The target is thiamine-monophosphate kinase (ThiL) from Prochlorococcus marinus: MLKEENTQEILHDLGEQEILNRLRKYMDYGQIDDDTALIKSYKKELIINTDMLVEDVHFSEITTNPNHIGWKAVATNLSDLACSGLEEVIGITVGLSAPSSTPWSWVDGVYTGIKAALNKFGGKLLGGDCSNGKQKTLCITALGTKGPLNLHRSNARPGDYLITSGPHGLSRLGLSLLLSDPITKSINVPNLLKEHAIKAHQEPQPPIKALQTLLKCKPYAMPWNAAATDSSDGLLEAIESLCRSSNCTAVVDHKNLPKHADWPSGKQWNDWCLEGGEDFELVVSLPPNWAKAWLKAMPCTKAIGRMKEGPAKAMWSNGETIQKAMDTKFEHF

The starting binder is a nanobody (VHH): QLQLVESGGGLVQAGGSLRLSCTASGFEYDMGWFRQGPGKEREFVASISIQASSTYYADSVKGRFTISRDNAKNTLYLQMNSLKSEDTAVYYCAAVYQWSTREPKEYNYWGKGTRVTVSS

The site on the target is mostly helical. It includes a polar and aromatic group (N65, N67, H68, W71), a stretch around K120, and a run from L192 to K209 rich in charged residues, joined by the hydrophobic L170. Numbering is sequential along each chain and follows no antibody scheme. Every structure and binding effect described here is computed, and none is measured.

Q: Round 1 puts Q98L into the starting nanobody. What comes of trading an amide for a hydrocarbon?

A: The substitution is predicted to weaken binding. Neither the start nor this variant can be placed reliably on the target, so there are no contacts to explain the difference. Q98 stays.

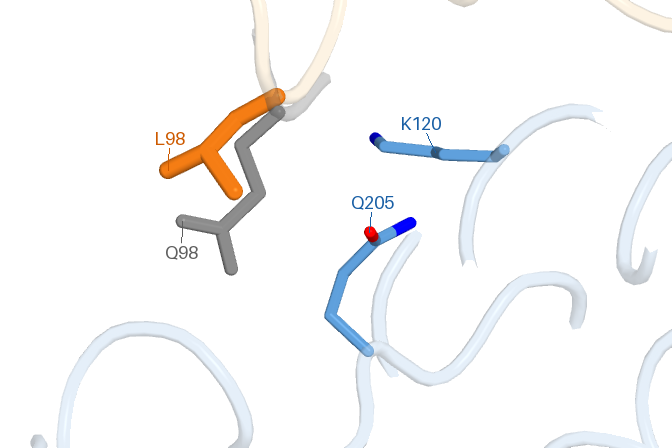
Q98L, with the binder's old side chain in gray, its new one in orange, and target residues K120 and Q205 in blue. These views use one predicted model apiece and draw its polar contacts as dashes; a bond that most other predictions lack is treated as absent in the text.

Q: What about R102Q, which takes a positive charge off the binder?

A: The calculation disfavors it, and R102 is kept. Glutamine is shorter than arginine as well as neutral, but with both poses uncertain we cannot tell which property matters.

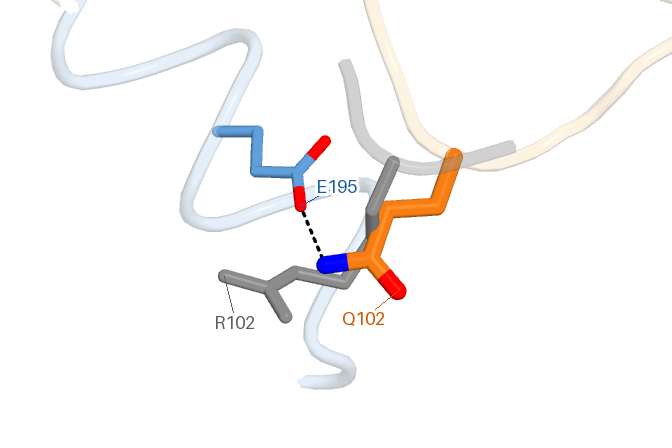
R102Q on the binder, shown with target E195.

Q: Does I50L, which only moves a branch in the binder's side chain, make a difference?

A: Predicted binding is about the same. The nanobody still has no dependable pose, and the start remains the best design so far.

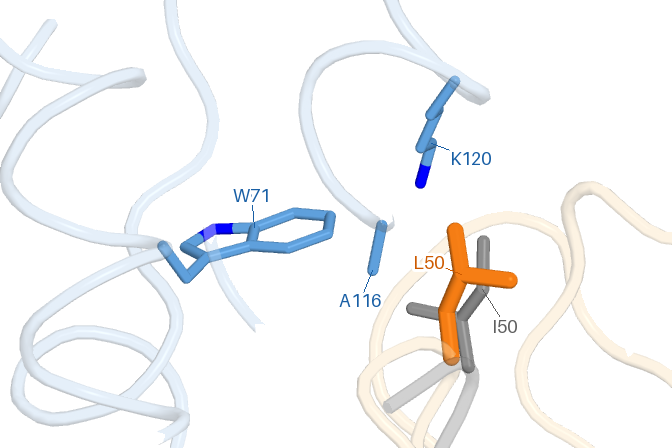
I50L, with target residues W71, A116 and K120.

Q: And if I50V trims that side chain by a carbon?

A: This variant is expected to be a stronger binder, and it becomes the best design so far. A credible pose now appears, with binder V50 resting against target W71, an aromatic surface suited to a hydrophobic partner. Since isoleucine and leucine are the same size and fare alike, valine's smaller bulk is the likely advantage.

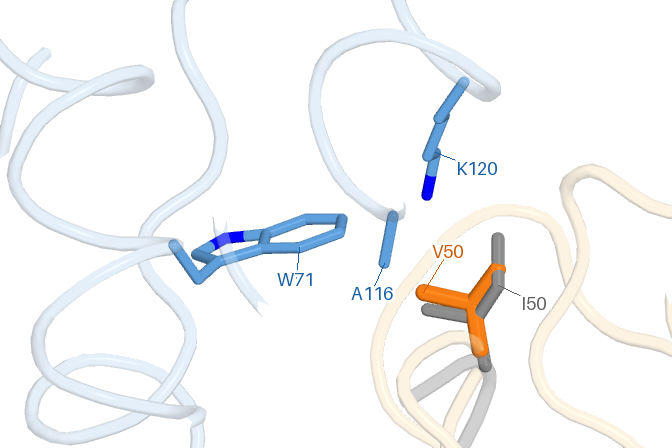
I50V, with target residues W71, A116 and K120.

Q: With V50 in place, how does the binder respond to Y56H?

A: Binding is predicted to be much weaker. Binder Y56 lies against target K199, whereas the histidine variant has no well-defined position on the target. A lysine's long chain and positive tip both suit a broad aromatic face, which histidine's small, polar ring may fail to supply.

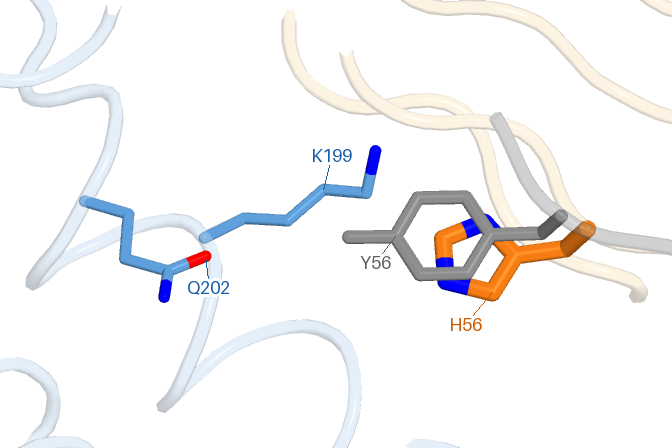
Y56H, shown with target K199 and Q202.

Q: What does a larger ring do there, in Y56W?

A: The calculation is roughly indifferent, so Y56 stays. Tryptophan keeps the contact with target K199, which fits the idea that a broad ring is what counts. Elsewhere, binder Q51, W99 and T101 lose their packing against target N67, L170 and E195 respectively, at no evident net cost.

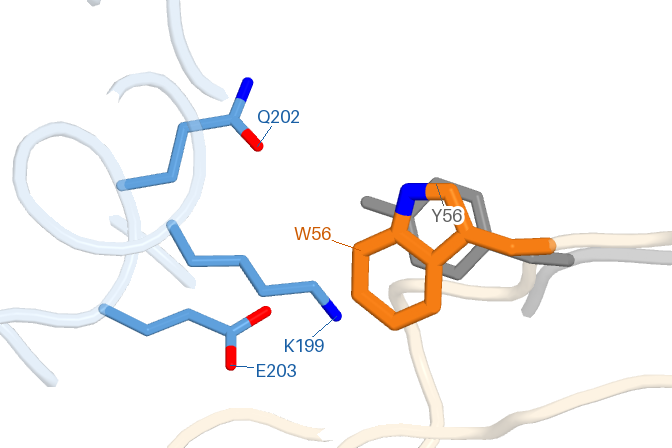
Y56W, shown with target K199, Q202 and E203.

Q: Round 7 tries R102M on the binder. How does a long, uncharged side chain compare with arginine?

A: It is strongly disfavored by the calculation and is dropped. R102 nestles against target E195 and hydrogen-bonds to it through the binder's backbone, while methionine leaves the pose unresolved. Methionine could offer the same backbone bond, so the missing ingredient may be arginine's attraction to the acidic glutamate.

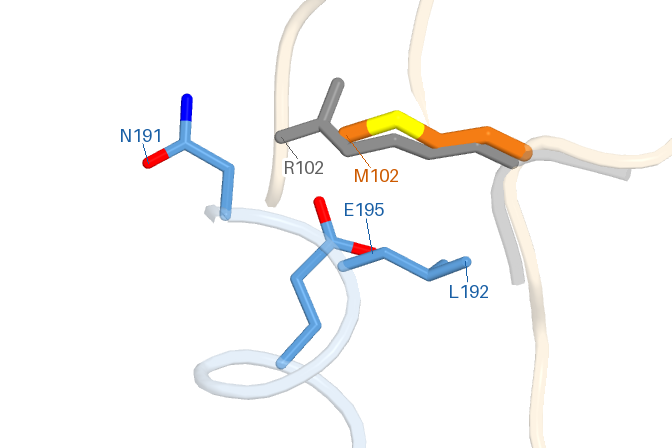
R102M, with the old binder overlaid on the new pose and target N191, L192 and E195 drawn.

Q: What happens when S53N gives the binder an amide in place of a hydroxyl?

A: Expected binding hardly moves, and the substitution is not kept. Both residues touch target N67, and asparagine adds a hydrogen bond to it.

Other contacts reshuffle. Binder E28 and Q51 exchange packing for backbone-mediated hydrogen bonds, with target K120 and N67 respectively. Binder V50 picks up target K120, and binder T101 lets go of target E195. These gains and losses may simply cancel.

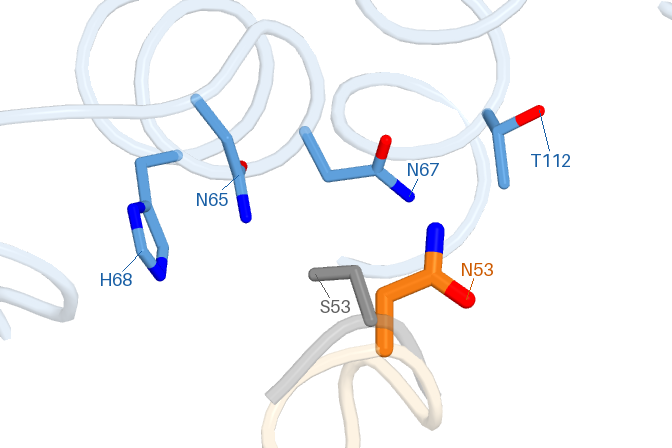
S53N, with target residues N65, N67, H68 and T112.

Q: How about a ring at the same position, S53H?

A: A far weaker binder is expected. Serine sits against target N67, but with histidine the complex can no longer be modelled with confidence. Since asparagine is tolerated, the bigger, stiffer ring plausibly exceeds the available room.

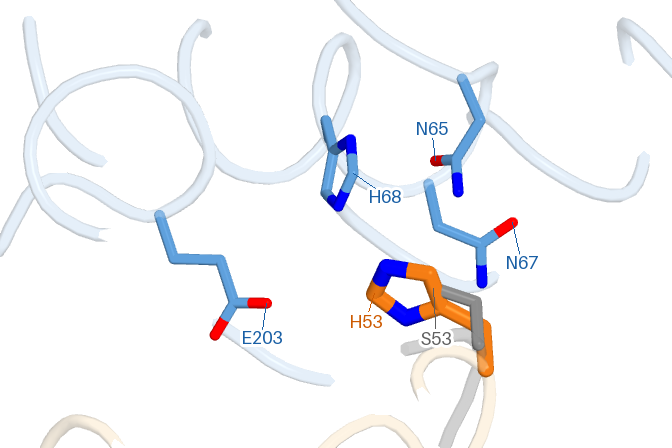
S53H, with target residues N65, N67, H68 and E203.

Q: What if S53G removes that side chain altogether?

A: The calculation favors it, and G53 joins V50 in the best design so far. Serine's contact with target N67 gives way to a hydrogen bond from the binder's backbone to target N65. Glycine's small size and flexibility may let the main chain approach this polar patch directly.

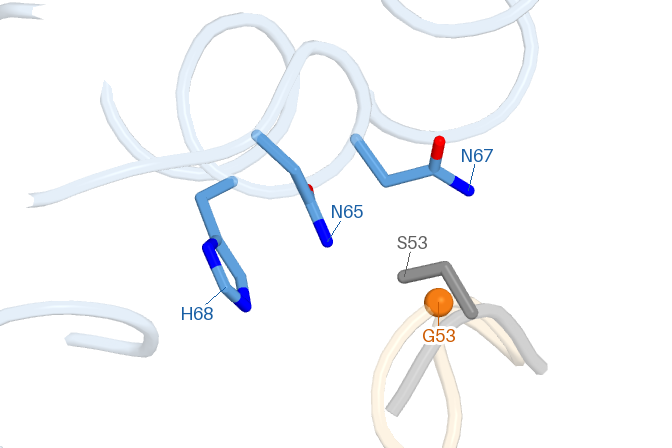
S53G, with target residues N65, N67 and H68.

Q: Next door on the binder, what is the effect of A52L?

A: It is predicted to weaken binding sharply. Alanine only grazes target N67, and with leucine no trustworthy pose emerges. A light contact need not mean a cavity waiting to be filled, and leucine may be too bulky or too greasy for this spot.

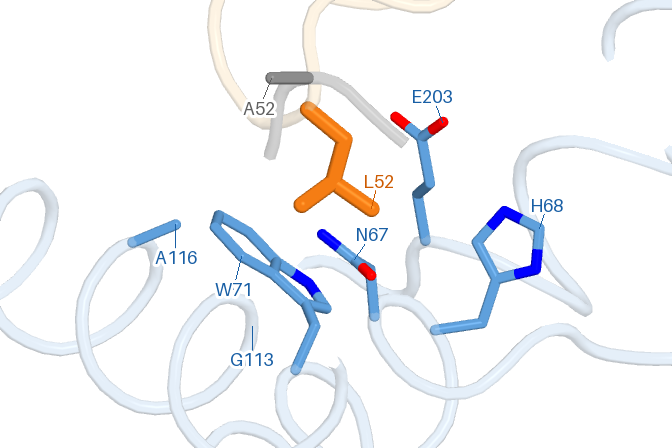
A52L, with target residues including N67, H68 and W71.

Q: And going smaller, with A52G?

A: This substitution is predicted to strengthen binding and is carried forward with V50 and G53. Glycine brushes target N67 as lightly as alanine does, so the contacts do not explain the gain. Extra freedom in the binder's loop is one possibility.

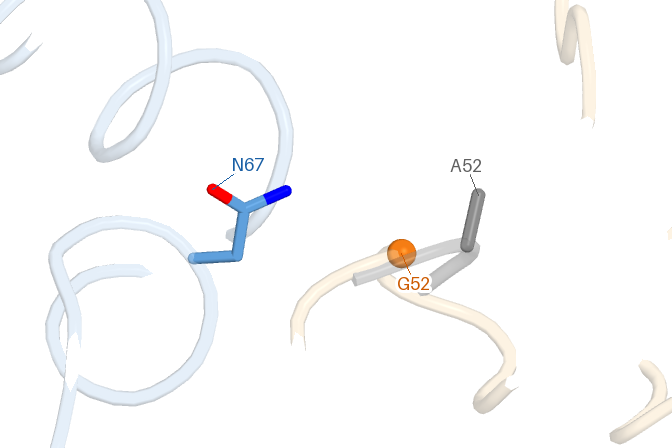
A52G, shown with target N67.

Q: Round 13 makes D30G. How does the binder fare without this acidic side chain?

A: The calculation disfavors the change heavily, so D30 stays. The aspartate forms a salt bridge with target K199, although it also lies near the similarly charged target E203. With glycine, the binding mode becomes uncertain. The salt bridge probably outweighs the repulsion, though a loosened backbone could also contribute.

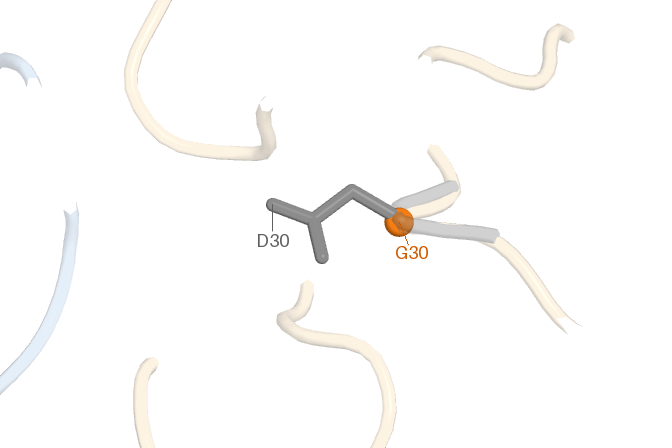
D30G, with the old binder overlaid on the new pose.

Q: What follows from W99E, which swaps a binder aromatic for an acid?

A: Much weaker binding is predicted, and W99 is retained. Tryptophan spreads across target L170, H196, K199, A200, E203 and Q205, and hydrogen-bonds to the backbone of E203. The glutamate variant finds no convincing placement, probably because it gives up that broad surface and would bring a negative charge toward E203.

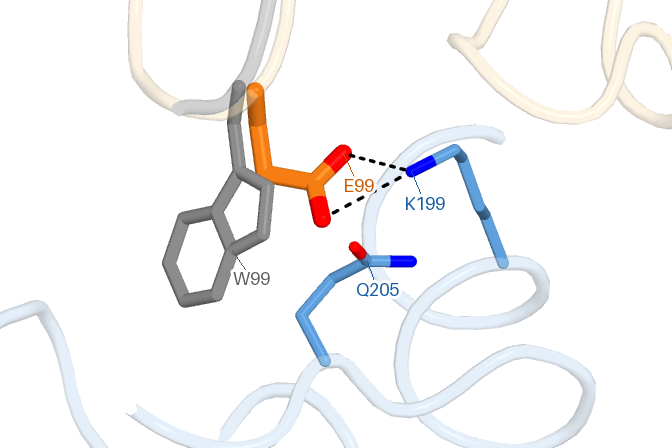
W99E, with the old binder overlaid on the new pose and target K199 and Q205 drawn.

Q: How does R102Q behave in a binder that now carries V50, G52 and G53?

A: It is expected to make a far weaker binder and is set aside. Arginine has its packing and backbone hydrogen bond with target E195, while glutamine leaves the pose in doubt. Both neutral replacements, one polar and one hydrophobic, are disfavored, which suggests that the positive charge matters.

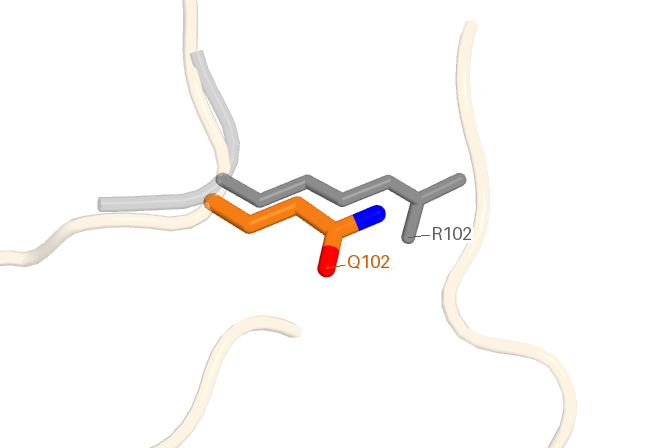
R102Q, with the old binder overlaid on the new pose.

The best design overall combines I50V, A52G and S53G: QLQLVESGGGLVQAGGSLRLSCTASGFEYDMGWFRQGPGKEREFVASISVQGGSTYYADSVKGRFTISRDNAKNTLYLQMNSLKSEDTAVYYCAAVYQWSTREPKEYNYWGKGTRVTVSS

It is predicted to bind far more strongly than the start, although confidence in its modelled interface is only moderate.

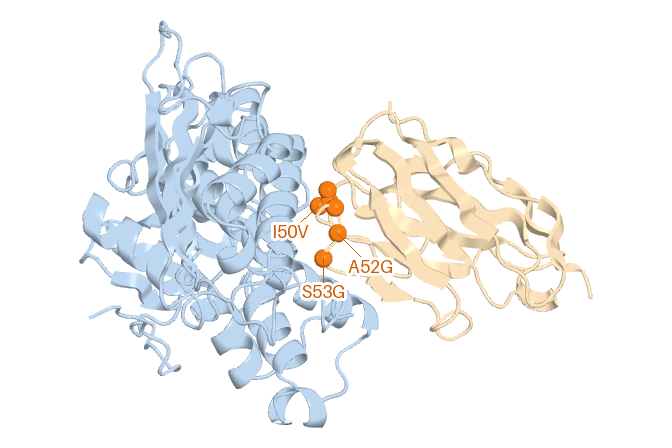
The whole final complex, with the target in pale blue, the binder in pale orange, and the side chains that differ from the start as orange spheres.

So what does this target want? The predictions favor broad aromatics around target K199: tryptophan at binder position 99, and tyrosine or tryptophan at 56. They also favor complementary charges, with binder D30 opposite target K199 and binder R102 beside target E195. Binder Q98, which lies against target Q205 in the final model, is preferred over leucine, though that comparison comes only from the starting design.

Other modelled contacts go untested by substitution. They include binder Q51 against target N67, H68 and W71, binder Y97 against target K120 and K209, and hydrogen bonds from binder S54, S100 and E106.

Facing target N65, N67 and W71, the predictions favor small binder residues: valine at 50 and glycine at 52 and 53. They argue against bulk such as leucine at 52 or histidine at 53, against histidine at 56 or an acid at 99, and against removing the charge at 30 or 102.